# Substitutions in a nanobody against a Legionella putative NTP binding protein

The nanobody covered a surface of its target, a putative NTP binding protein from Legionella, formed by several strands, the adjoining loops and helices, and the C-terminal tail. The effects reported here come from structures and outcomes that were computed, not measured, and real binding may differ.

Target sequence: MMQQSLEFKLSNELTFDTVESDYKRLLKAIQDNDTKNFCLDLQHVTECDSAGLALLIEAKRLCKQYDKSLLIHGMSKDIYALAKFGGVEVMINDKQ

Starting nanobody: EVQLVESGGGLVQAGGSLRLSCVASGITLSDEYLAWYRQPPGNERDWVATIVNDQTFYADSVKGRFTVSRDNAKNTLYLQMNSLEPEDTATYYCWDQDEEIWGQGTLVTVSS

Residues are numbered sequentially along each chain, not by an antibody scheme. All substitutions were in the nanobody, and each candidate was built on and compared with the reference, the best design up to that point.

1. F57H changed a CDR2 ring lying against target C39, L71 and H73, while E100I removed a CDR3 carboxylate bonded to target Y80 and K84. The candidate was a much poorer predicted binder. It could not be placed reliably, perhaps because isoleucine can form neither the hydrogen bond nor the salt bridge.

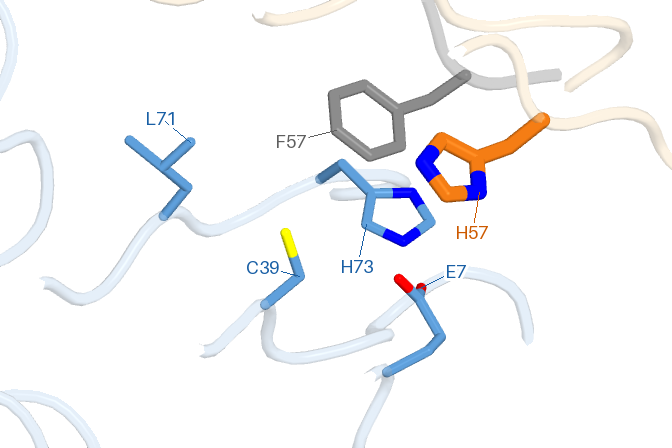
F57H near target C39, L71 and H73, with the old side chain gray, the new one orange and target residues blue. Throughout, dashed lines are the polar contacts of just the one model drawn; a bond that most other predictions lack is treated as absent in the text.

2. E32F in CDR1 replaced a residue that grazed target K95; V52R and F57I altered the CDR2 residues resting on target L71. Together they were expected to reduce affinity sharply. The binding mode became uncertain, and a long, charged arginine may have suited that nonpolar contact poorly.

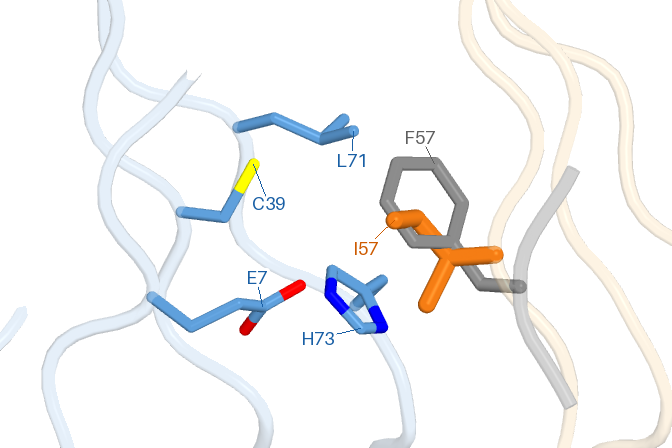
F57I beside target C39, L71 and H73.

3. D54Y changed a CDR2 residue with no lasting contact, and E100R reversed the charge paired with target K84. Binding was predicted to weaken. No dependable pose emerged, but repulsion between arginine and lysine was a plausible cause.

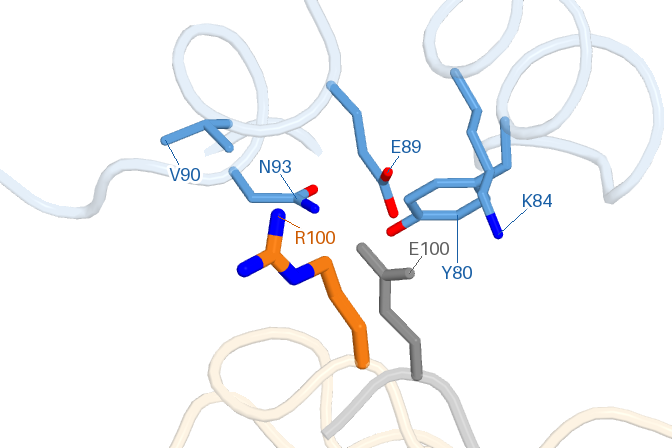
E100R with target Y80, K84 and E89.

4. Y33E removed a CDR1 tyrosine hydrogen-bonded to the backbone of target I72. With it came E32Q and Q55E, at positions that only brushed the target (K95, and S5 and L71, respectively). The set was predicted to impair binding. The pose was unresolved; glutamate, unlike tyrosine, would have no hydrogen to donate to a backbone carbonyl.

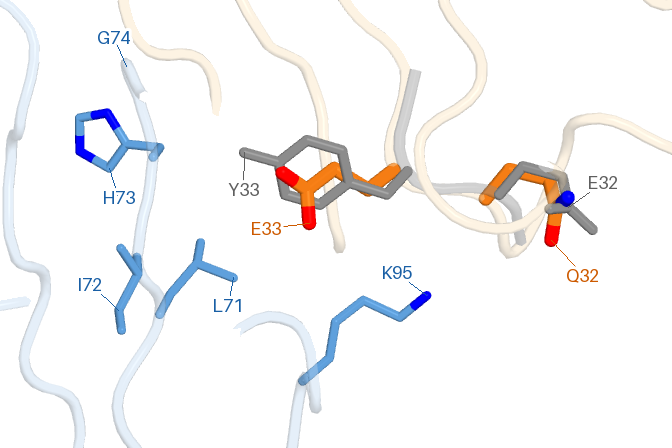
Y33E and E32Q near target I72 and K95.

5. E32W and Y33S exchanged the same CDR1 pair, next to target K95 and I72. This was predicted to destabilize the complex greatly. No trustworthy arrangement was found, possibly because serine was too short to reach the target backbone.

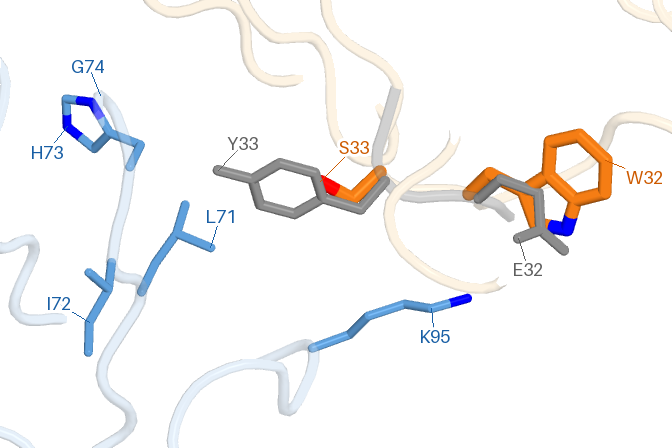
Y33S and E32W, overlaid on the earlier pose, near target I72 and K95.

6. N53D altered a marginal contact with target Q96, F57N removed the ring on target C39, L71 and H73, and D98L removed a CDR3 salt bridge to target K95. Predicted binding was far weaker. Placement was uncertain, and the loss of either nonpolar packing or the charge pair could have contributed.

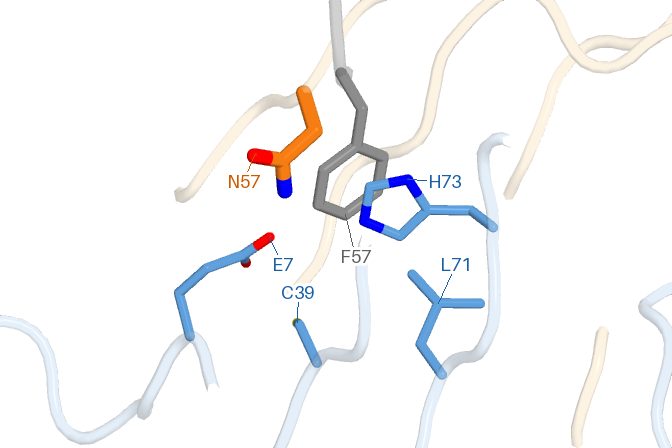
F57N facing target C39, L71 and H73.

7. Y58L and A59I changed two CDR2 residues at the fringe of target Q43. The result was a much poorer predicted binder with no settled pose. Such slight original contacts did not explain the loss.

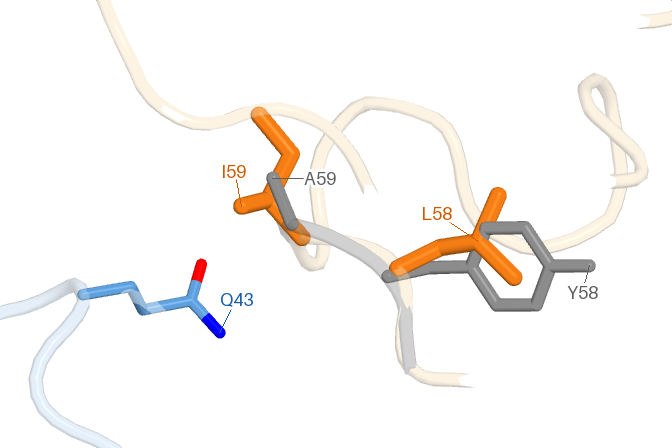
A59I and Y58L, overlaid on the earlier pose, beside target Q43.

8. Q55R lengthened a residue skimming target S5 and L71, and F57L trimmed the side chain on target C39, L71 and H73. The pair was predicted to improve binding and became the reference. L57 packed only on H73, while R55 also came lightly against target N37 and C39. In the framework, E44 gained a hydrogen bond to target S76 and packing on D78, and R45 formed a backbone hydrogen bond with target K77. The smaller leucine may have let the nanobody settle differently, although neither substitution was tested alone.

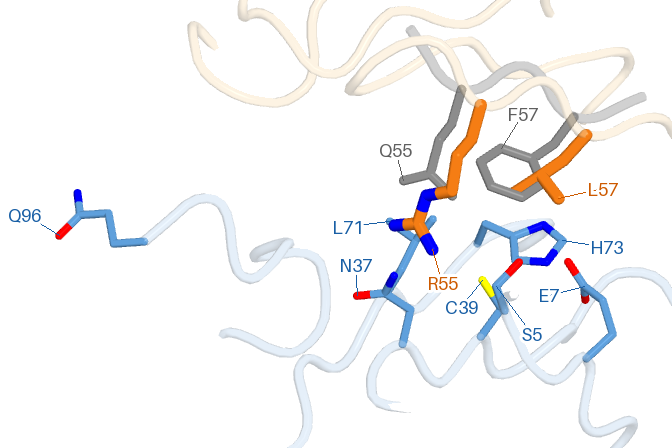
F57L and Q55R near target N37, C39, L71 and H73.

9. R55K and L57I made conservative changes at the residues near target N37 and H73, and A59P introduced proline near target Q43. Affinity was expected to fall steeply. The pose was no longer well defined; proline or the β-branched isoleucine may have strained the CDR2 backbone.

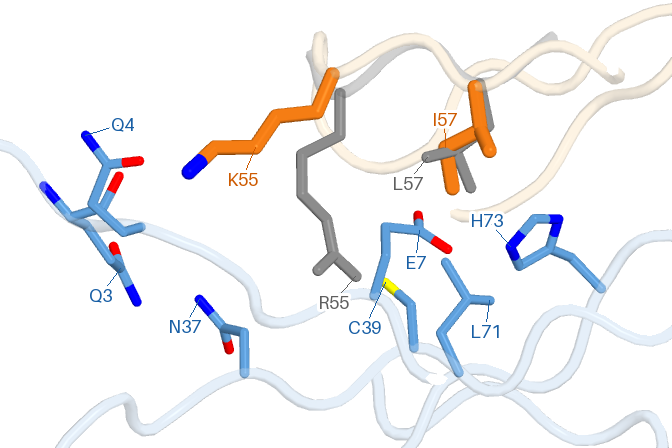
R55K and L57I, overlaid on the earlier pose, near target N37, C39, L71 and H73.

10. D31T changed a CDR1 residue whose backbone bonded to target K95, and R55M removed the charge beside target N37 and C39. Binding was predicted to weaken greatly. M55 packed on C39, but T31 made no steady contact and framework Y37 stopped packing on target S76. The new nonpolar contact apparently did not offset these losses.

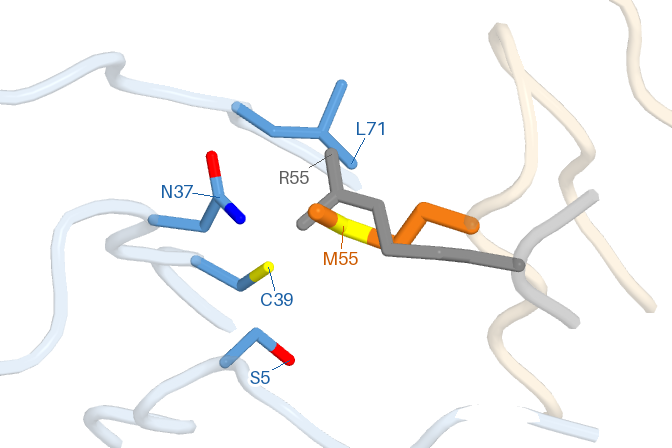
R55M with target S5, N37, C39 and L71.

11. A59F enlarged the residue near target Q43, while W95V removed the CDR3 ring resting on target Y80. They were predicted to destabilize the complex severely. The geometry was uncertain, but valine would probably cover much less of Y80.

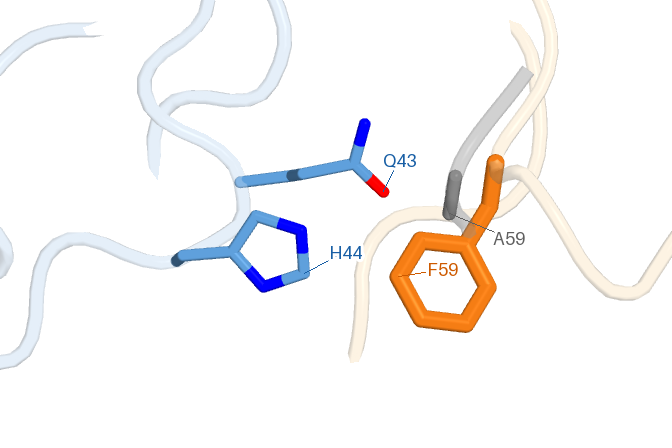
A59F next to target Q43 and H44.

12. Y58V and A59S revisited the pair bordering target Q43. A large reduction in affinity was expected, and no reliable pose was obtained. The contacts offered no explanation, though these residues may support the nanobody's own fold.

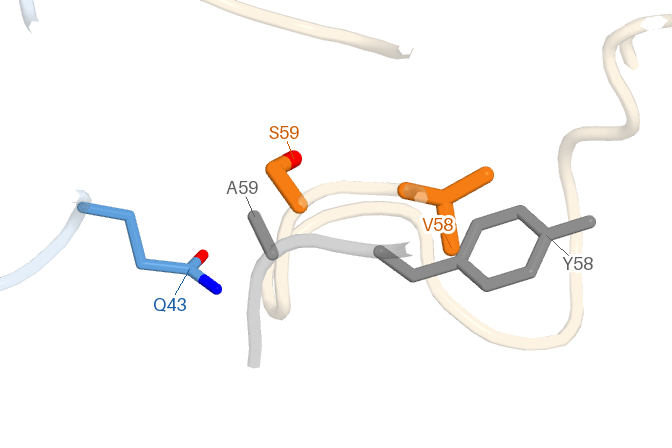
Y58V and A59S beside target Q43.

13. A59K added a charge near target Q43, and E100I again removed the partner of target Y80 and K84. This candidate was a far poorer predicted binder. Its placement was unclear, as with both earlier candidates that lacked the E100 carboxylate.

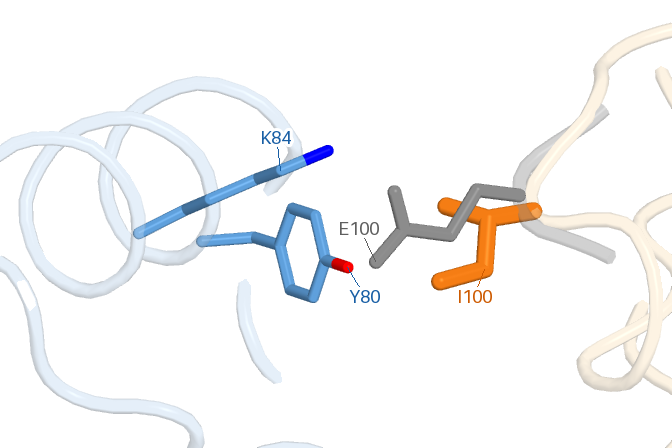
E100I, overlaid on the earlier pose, near target Y80 and K84.

14. E32W put a large ring at the edge of target K95, and R55N shortened the residue near target N37 and C39. The combination was predicted to impair binding severely. The complex was poorly defined, and the faint original contacts gave no clear reason.

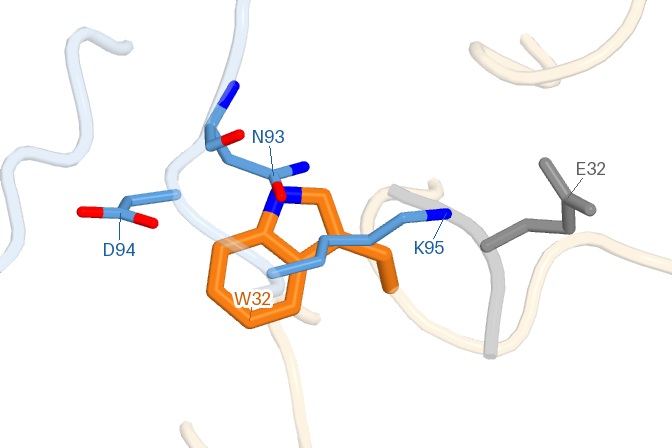
E32W, overlaid on the earlier pose, near target N93, D94 and K95.

15. Y33L replaced a tyrosine that now lay on target L71, and Q97F a CDR3 glutamine lightly touching target M91, I92 and N93. Predicted affinity dropped markedly. No pose was secure; two nonpolar side chains may have left nearby polar target groups without partners.

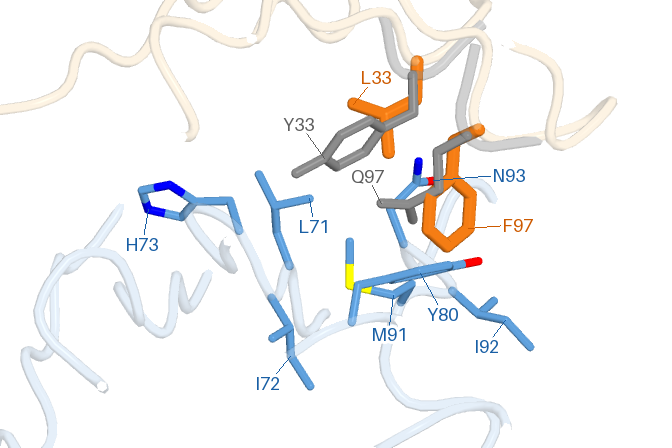
Q97F and Y33L, overlaid on the earlier pose, near target L71, I72, I92 and N93.

16. Y33R replaced the same tyrosine on target L71, and E99D shortened a CDR3 residue with no steady contact. The substitutions were expected to enhance affinity and were carried forward. R33 hydrogen-bonded to the backbones of target I72, I92 and D94 and packed on target N93, as did nanobody Q97. D99 remained out of contact. Arginine's reach and multiple donors were the likely explanation, though its effect was not isolated.

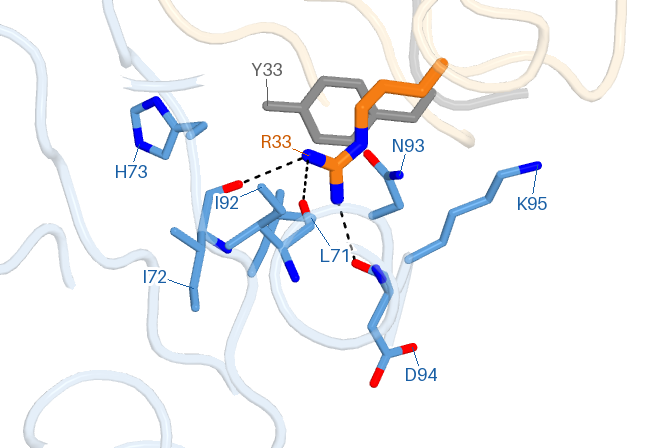
Y33R among target I72, I92, N93 and D94.

17. L29I changed a CDR1 residue without a stable contact, and D31N neutralized the one whose backbone bonded to target K95. The candidate was a much poorer predicted binder and could not be positioned with confidence. Asparagine could in principle keep a backbone bond, so the aspartate's charge or its effect on loop shape may have mattered.

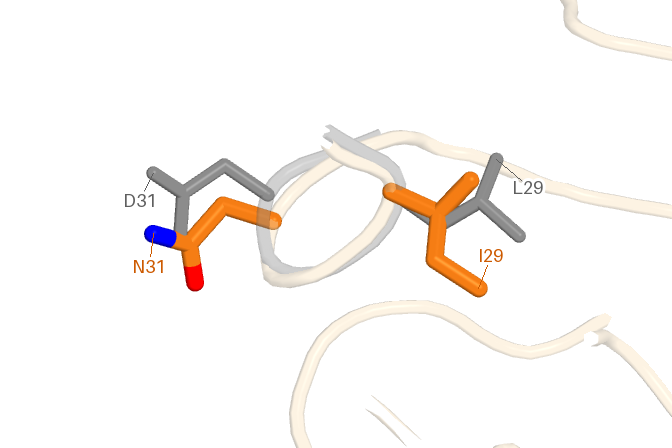
D31N and L29I, overlaid on the earlier pose, with no target residue close enough to draw.

18. L29I was combined with E32N, at the margin of target K95, and T56L, at a CDR2 position with no persistent contact. These were predicted to strengthen binding and formed the new reference. None of the three new residues held a target contact, R33 lost its bond to target D94, and E100 lay near the like-charged target E89. The contacts therefore did not explain the gain. The tolerance of L29I here pointed to D31N as the likelier problem in the previous candidate.

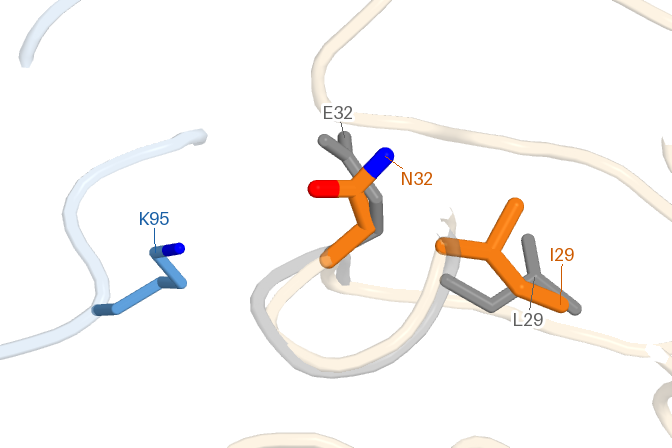
E32N and L29I with target K95.

19. D31P altered the residue bonded through its backbone to target K95, and R33N shortened the side chain that bonded to target I72 and packed on K95. Binding was predicted to weaken greatly. Neither new residue kept a steady contact, and nanobody V52 and N53 also lost their contacts with K95. Proline probably distorted the loop, or asparagine fell short of the target.

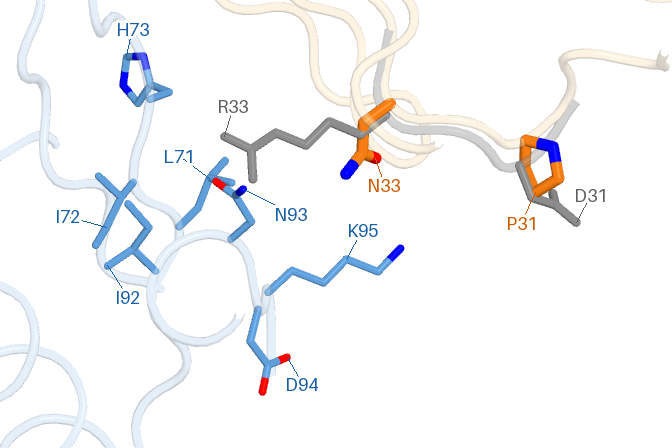
R33N and D31P near target I72, N93, D94 and K95.

Candidate 18 was the best design overall and a far better predicted binder than the starting nanobody, with a confidently modelled interface. It carried L29I, E32N, Y33R, Q55R, T56L, F57L and E99D.

Final nanobody: EVQLVESGGGLVQAGGSLRLSCVASGITISDNRLAWYRQPPGNERDWVATIVNDRLLYADSVKGRFTVSRDNAKNTLYLQMNSLEPEDTATYYCWDQDDEIWGQGTLVTVSS

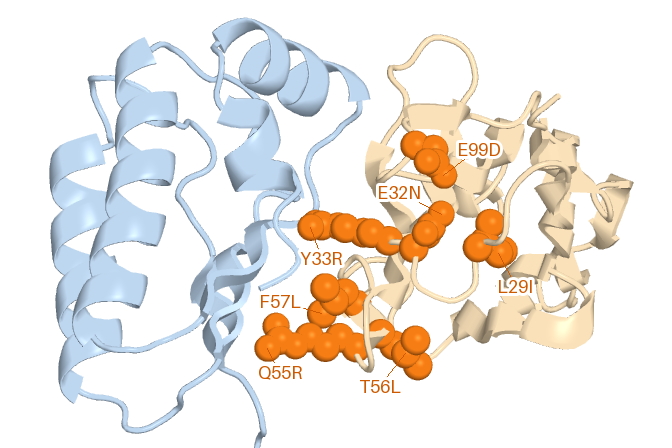
The final complex, with the target pale blue, the nanobody pale orange and side chains that differ from the start as orange spheres.

The predictions favored a long hydrogen-bond donor at nanobody position 33, arginine in particular, to reach the backbone of target I72. Around target K95 they favored keeping D31 and the salt-bridging D98, supported by V52 and N53. The target's Y80 and K84 were served by an aromatic W95 and an acidic E100, and its N93 by a polar Q97. In CDR2, the favored pairing was leucine at 57 on target H73 with arginine at 55 on target N37. The unchanged framework carried much of the remaining interface: Y37, E44, R45 and W102 along target M75 to D78, W47 on target Q43, H73 and G74, and D60 with target K9, Q43 and H44.

The predictions disfavored candidates that replaced D31, Y58, A59 or E100, placed a short, acidic or aliphatic residue at 33, put a bulky ring at 32, or used isoleucine or a polar residue at 57. Because every candidate combined substitutions, these preferences for individual positions remain inferences.